The target was a DUF3368 domain-containing protein from Thiothrix.

Target sequence: MKVIVSDTTSLIALEGLQSIELLCAVFESILIPQAVLNELSAGSPDIIKKINAAGCIEIIRLEPSEQLISLQLVLDLGEAEAITLALERQLPILIDERKGRSIALQKHLIVTGFAGLLLLAVRKNVLQPSIAQSMLDQAISNGFRISDKLYRQVSATYQAEQIMLK

Starting minibinder sequence: NNSGGDEEEDQRIKNQMMSLVKEARRVALSGLSDEEKDKRMDKIFERLVKLAFKYIARGHKDEAFWIIDQYFSYQ

Predicted starting complex, target first:
């Protein structure tokens, strides 16, 4: 399954966990719009080397379109490109920013975020539930922001999965 | 009706879980404030988990967690 990464947040969180390769363990390939890559290289140049080394990540240049222009009125270029690409390719999108998530949902895209990625990794037996919880907690310690509601709900789900593995 | 069988009960539980997921989507796309959305999502999630526990106990673990994953797509 392919996925589009909209914002830099999940990639930065994974880099702080030295776990960019988790994307390749969960997904067959990851598509990143050129605008997202540009934002990453301006703020975190070392992450670019790890993205290139991952092997499953492809960088996509989008052509101008009416859809892209209209999205830029309310979103930054990286989010606008990611949502446009996901619509054009009919692919899921990985996005944590609230406004971008809301727009993606309104356009009937399948949406996930960093906490959902960890949960999917647990479902695919790529991560143990206790490790997914530890990774989420470490990402928060490193500056990843998550609502209290979402944290409580995903943590409860990791624990339920741990208990019900028997 | 016990003679109607376990399959009808399982389908009823699954239908209730899917109804909660559809409600979560409506809440996510509503014009409610973030605080009101979170309040409603907490109530939906509480009910969903209770049904998921029953569905798992009846032997449908993988499907129950798949439905929970659908809920999280709206968060």
């Amino acid at each position: 399954m392919k996925v589009i990464v909209s914002d830099t947040t999940s990639l930065i969180a994974l880099e702080g966990l030295q776990s960019i390769e988790l994307l390749c363990a969960v997904f067959e390939s990851i598509l990143i719009p050129q605008a997202v890559l540009n934002e990453l290289s301006a703020g975190s140049p070392d992450i670019i080397k790890k993205i290139n080394a991952a092997g499953c990540i492809e960088i996509i240049r989008l052509e101008p379109s009416e859809q892209l222009i209209s999205l830029q009125l309310v979103l930054d270029l990286g989010e606008a490109e990611a949502i446009t690409l996901a619509l054009e390719r009919q692919l899921p999108i990985l996005i944590d920013e609230r406004k971008g998530r809301s727009i993606a949902l309104q356009k009937h895209l399948i949406v996930t975020g960093f906490a959902g990625l960890l949960l999917l990794a647990v479902r695919k037996n790529v991560l143990q539930p206790s490790i997914a919880q530890s990774m989420l907690d470490q990402a928060i310690s490193n500056g990843f922001r998550i609502s209290d509601k979402l944290y409580r709900q995903v943590s409860a789900t990791y624990q339920a999965e741990q208990i019900m593995l028997k | 009706n016990n003679s109607g069988g376990d399959e009808e009960e399982d389908q009823r539980i699954k239908n209730q879980m899917m109804s909660l997921v559809k409600e979560a989507r409506r809440v996510a796309l509503s014009g409610l404030s973030d605080e009101e959305k979170d309040k409603r999502m907490d109530k939906i999630f509480e009910r969903l988990v209770k049904l998921a526990f029953k569905y798992i106990a009846r032997g449908h673990k993988d499907e129950a967690f798949w439905i929970i994953d659908q809920y999280f797509s709206y968060q």

All structures and effects described here are a model's predictions and have not been verified by experiment.

The first mutant carried Y71->F in binder helix 3, where the tyrosine packed against target Q153 and hydrogen-bonded to it. Predicted binding was greatly reduced relative to the starting design, and no reliable complex was obtained. Phenylalanine keeps the ring but lacks the hydroxyl, suggesting that the hydrogen bond mattered.

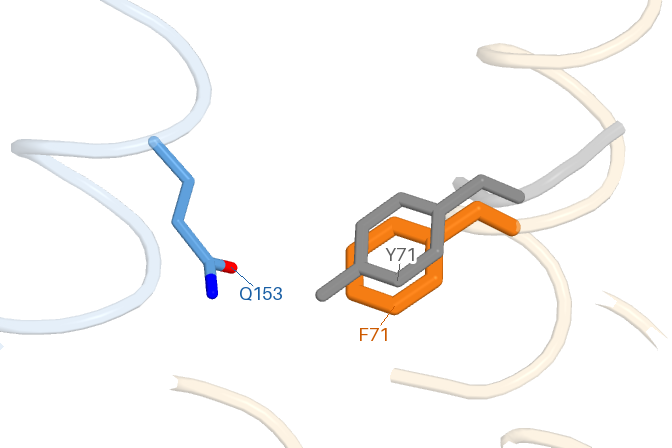
Y71->F beside target Q153, with the old side chain in gray, the new one in orange and target residues in blue. In every panel, a dashed line is a polar contact in that particular model; a bond that most other predictions lack is treated as absent in the text.

F45->N+F72->L replaced two binder rings: F45 in helix 2 rested on target Q153, and F72 in helix 3 sat among target L119, L150, Q153, V154 and T157. The mutant ranked far worse and could not be placed with confidence. Lost nonpolar surface was a plausible cause, though neither replacement could be blamed individually.

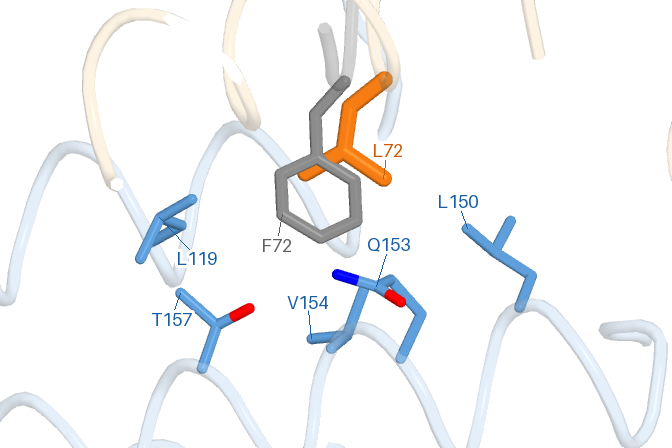
F72->L with target L119, L150, Q153, V154 and T157.

F72->W put a larger aromatic group into that same, mostly hydrophobic, target pocket. It was predicted to weaken binding severely, leaving the binder's position uncertain. The indole was probably too bulky, or wrongly shaped, for a site that accommodated phenylalanine.

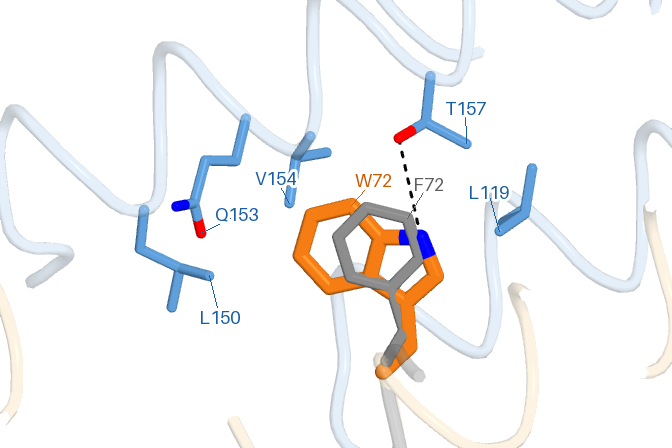
F72->W with target L119, L150, Q153, V154 and T157.

In F45->Y+Y71->F, one of the binder rings lying against target Q153 gained a hydroxyl while the other lost it. This mutant ranked much worse, without a dependable binding mode. Since Y71->F had done the same alone, the added hydroxyl evidently offered no rescue, and its own effect remained unknown.

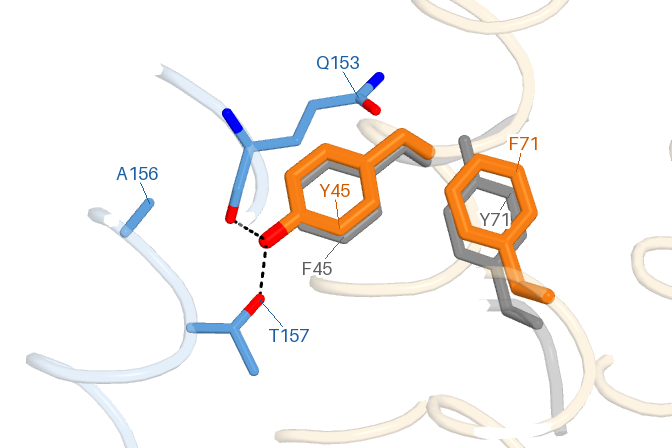
F45->Y+Y71->F with target Q153, A156 and T157.

Q75->Y altered the binder's C-terminal residue, which hydrogen-bonded to target K149 and lay against L150. The replacement was expected to hurt binding. Tyrosine kept the L150 contact but not the hydrogen bond, and binder D42 lost its salt bridge to target R152. These polar losses may have accounted for the decline.

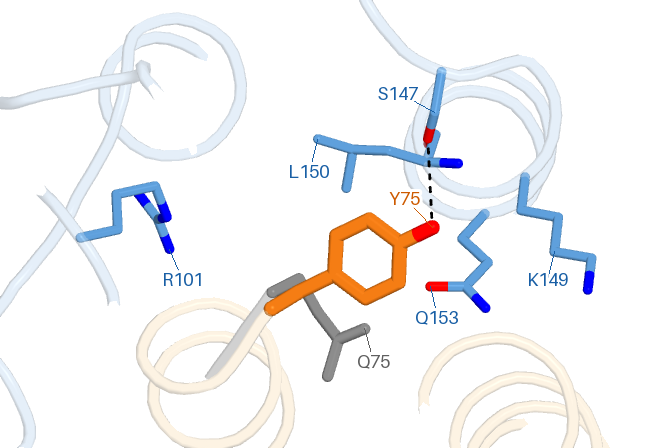
Q75->Y with target R101, S147, K149, L150 and Q153.

F45->S exchanged the helix 2 ring that covered target Q153 for a small polar group. Predicted binding was sharply reduced, and the model found no convincing arrangement of the two chains. The ring probably supplied packing, against the target or within the binder, that serine could not.

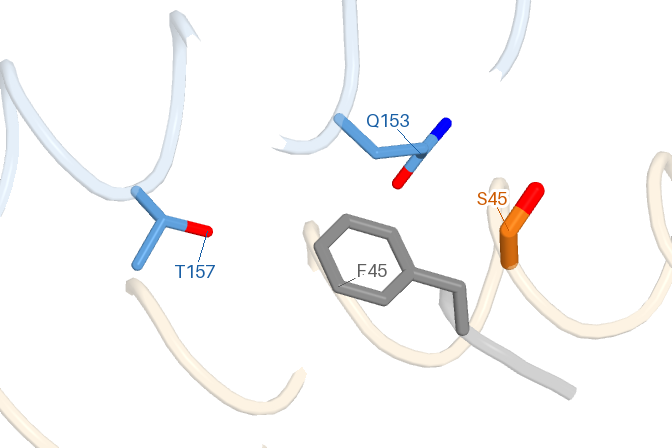
F45->S with target Q153 and T157.

D34->W+F72->V changed a helix 2 aspartate that packed on target R98 and formed a salt bridge with it, along with the phenylalanine in the target's hydrophobic pocket. The pair ranked far worse and yielded no trustworthy complex. Tryptophan cannot pair charges with arginine, and valine probably underfilled the pocket; either could have been responsible.

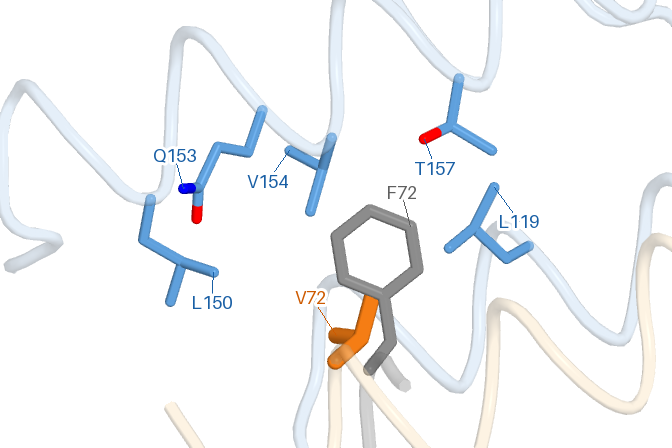
F72->V with target L119, L150, Q153, V154 and T157.

Binder D38, in helix 2, lay against target K149 and formed a salt bridge with it. D38->Y was expected to hurt binding badly, and the docking became uncertain. A bulky neutral ring was apparently a poor substitute for a compact carboxylate beside the lysine.

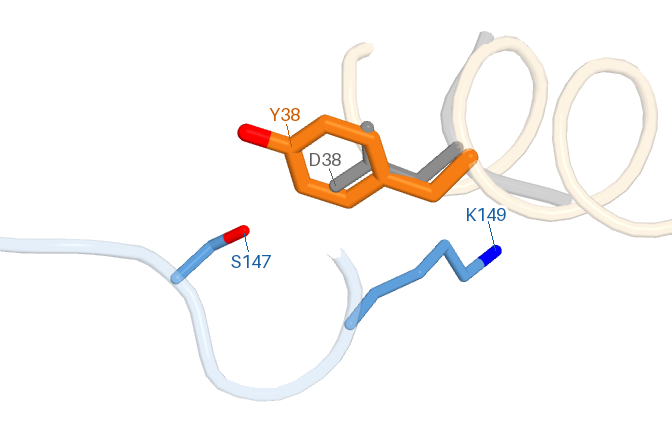
D38->Y with target S147 and K149.

Y71->W substituted an indole for the phenol that packed on and hydrogen-bonded to target Q153. The mutant ranked far below the starting design, with no well-defined pose. Taken with Y71->F, this suggested that aromatic character was insufficient and that the site needed tyrosine's shape and hydroxyl position.

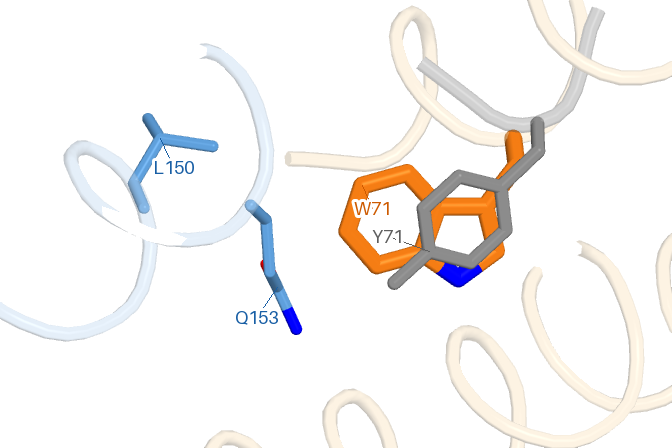
Y71->W with target L150 and Q153.

Y55->L changed a binder helix 2 residue that had no persistent contact with the target. Predicted binding was improved, and the mutant became the running best. Leucine also stayed clear of the target, so contacts did not explain the gain. Its high helix propensity may have steadied the binder.

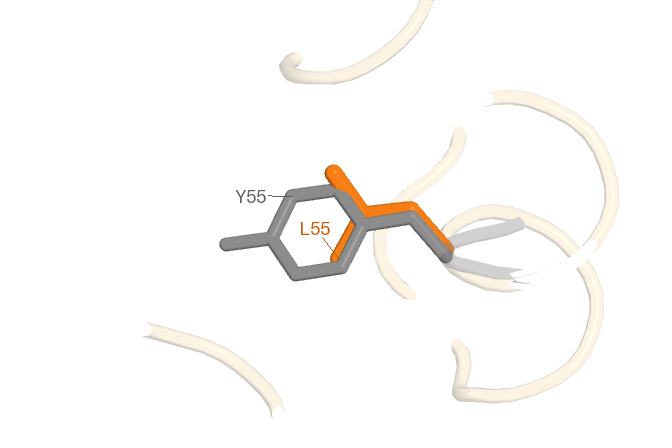
Y55->L, with no target residue near enough to be drawn.

On the Y55->L background, D42->E+Q75->L lengthened a helix 2 acid that formed a salt bridge with target R152 and a hydrogen bond with Q153. It also replaced the terminal glutamine that engaged target K149 and L150. The combination was predicted to weaken binding greatly, and no credible complex emerged. Glutamate may have misplaced the charge, and leucine's side chain cannot hydrogen-bond to K149, but the two effects were not separated.

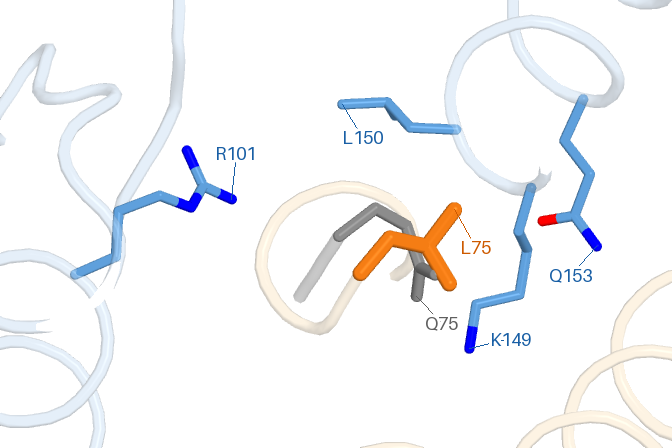
Q75->L with target R101, K149, L150 and Q153.

V49->L enlarged a binder helix 2 residue that did not consistently reach the target. It ranked better and was carried forward in the running best. Leucine grazed target A156 and A160, and binder F45 now also packed on A156. The longer side chain may have helped fill the space over these small alanines.

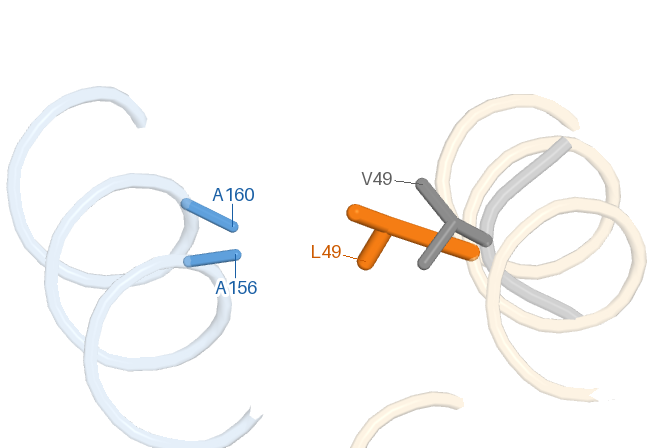
V49->L with target A156 and A160.

M41->F+I68->V involved two marginal contacts: binder M41 in helix 2 brushed target K149 and Q153, and I68 in helix 3 brushed T157. Predicted binding was reduced relative to the running best. Yet F41 packed on K149, V68 still skimmed T157, and binder Q75 gained packing on K149 and L150. These contacts did not account for the result, which might have reflected poorer packing inside the binder.

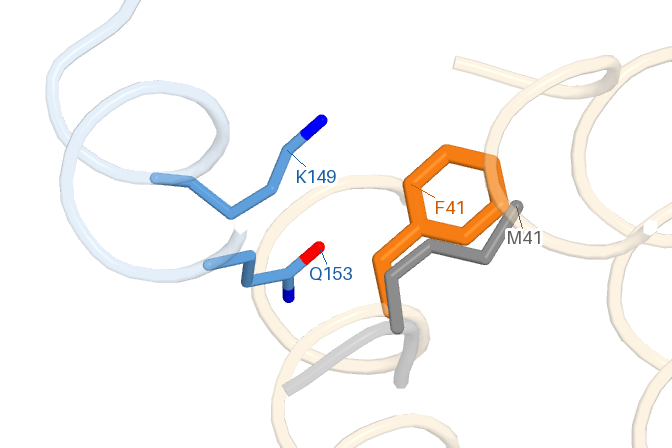
M41->F with target K149 and Q153.

K61->R+D69->E kept both charges in binder helix 3, where K61 lay against target M164 and D69 packed on R123 and formed a salt bridge with it. The pair was predicted to strengthen binding and joined the running best. R61 hydrogen-bonded to target N125 and to the backbone of V122 and R123, and met E161 through packing and a salt bridge. E69 retained the R123 contacts and extended onto L119 and L120. Binder A57 and I68 gained packing on target M164 and T157, respectively, while binder L29, F45 and F65 lost it on target Q106, A156 and A160. The guanidinium's multiple donors and glutamate's extra methylene plausibly suited this site, although neither was tested alone.

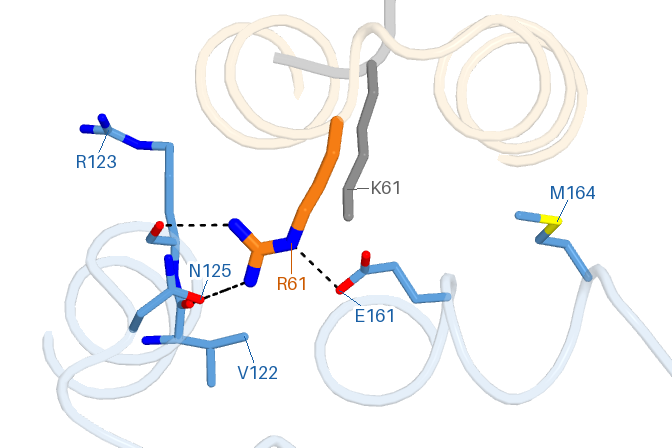
K61->R with target V122, R123, N125, E161 and M164.

D34->A+F72->M removed the binder carboxylate paired with target R98 and put a flexible chain in place of the ring in the hydrophobic pocket. The mutant ranked worse than the running best. A34 made no lasting contact. M72 packed on target Q153 and V154 and formed a backbone hydrogen bond to R101, but no longer packed on L119, L150 or T157. Binder A57 lost target M164, while binder R25 gained a hydrogen bond to target H108, and binder Q75 gained a backbone hydrogen bond to target R101 and packing on L150. The missing salt bridge, the emptier pocket, or both probably outweighed these gains.

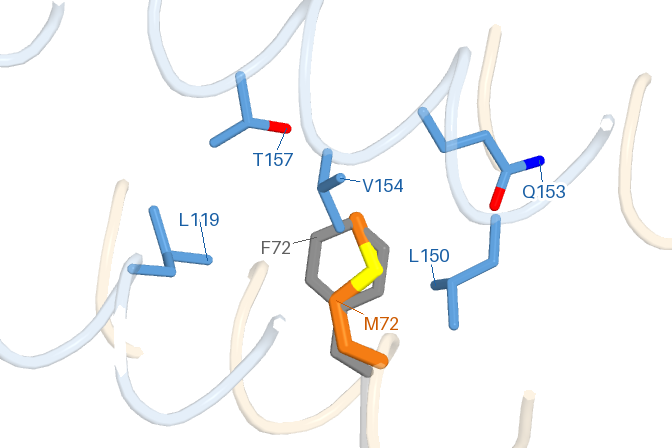
F72->M with target L119, L150, Q153, V154 and T157.

The best design overall carried V49->L+Y55->L+K61->R+D69->E. It ranked far better than the starting design, and its interface was predicted with confidence.

Final sequence: NNSGGDEEEDQRIKNQMMSLVKEARRVALSGLSDEEKDKRMDKIFERLLKLAFKLIARGHRDEAFWIIEQYFSYQ

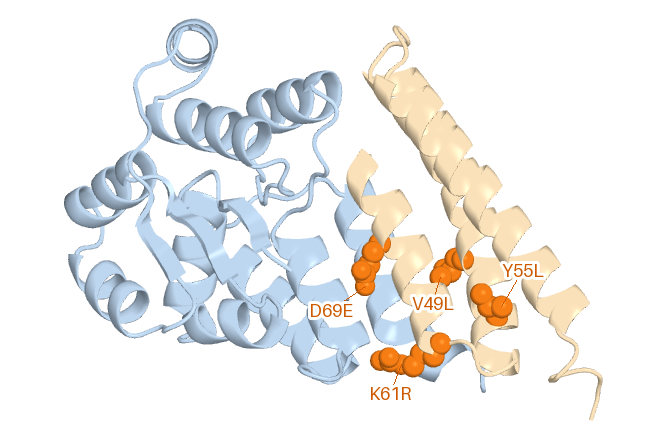
The final complex, with the target in pale blue, the binder in pale orange and side chains that differ from the start as orange spheres.

For this target, the predictions favored a binder with phenylalanine at 72 in the pocket around target L119, L150 and V154, and with Y71 and F45 against target Q153. They favored keeping the binder's acids D34, D38 and D42 opposite target R98, K149 and R152, and its Q75 beside K149, although the evidence for D34 and D42 came only from paired replacements. Gains came from leucines at binder positions 49 and 55, and from R61 and E69 together, long charged side chains reaching target E161 and R123. The changes to avoid were resizing F72, altering Y71, making position 45 small and polar, and placing tyrosine at 38 or 75.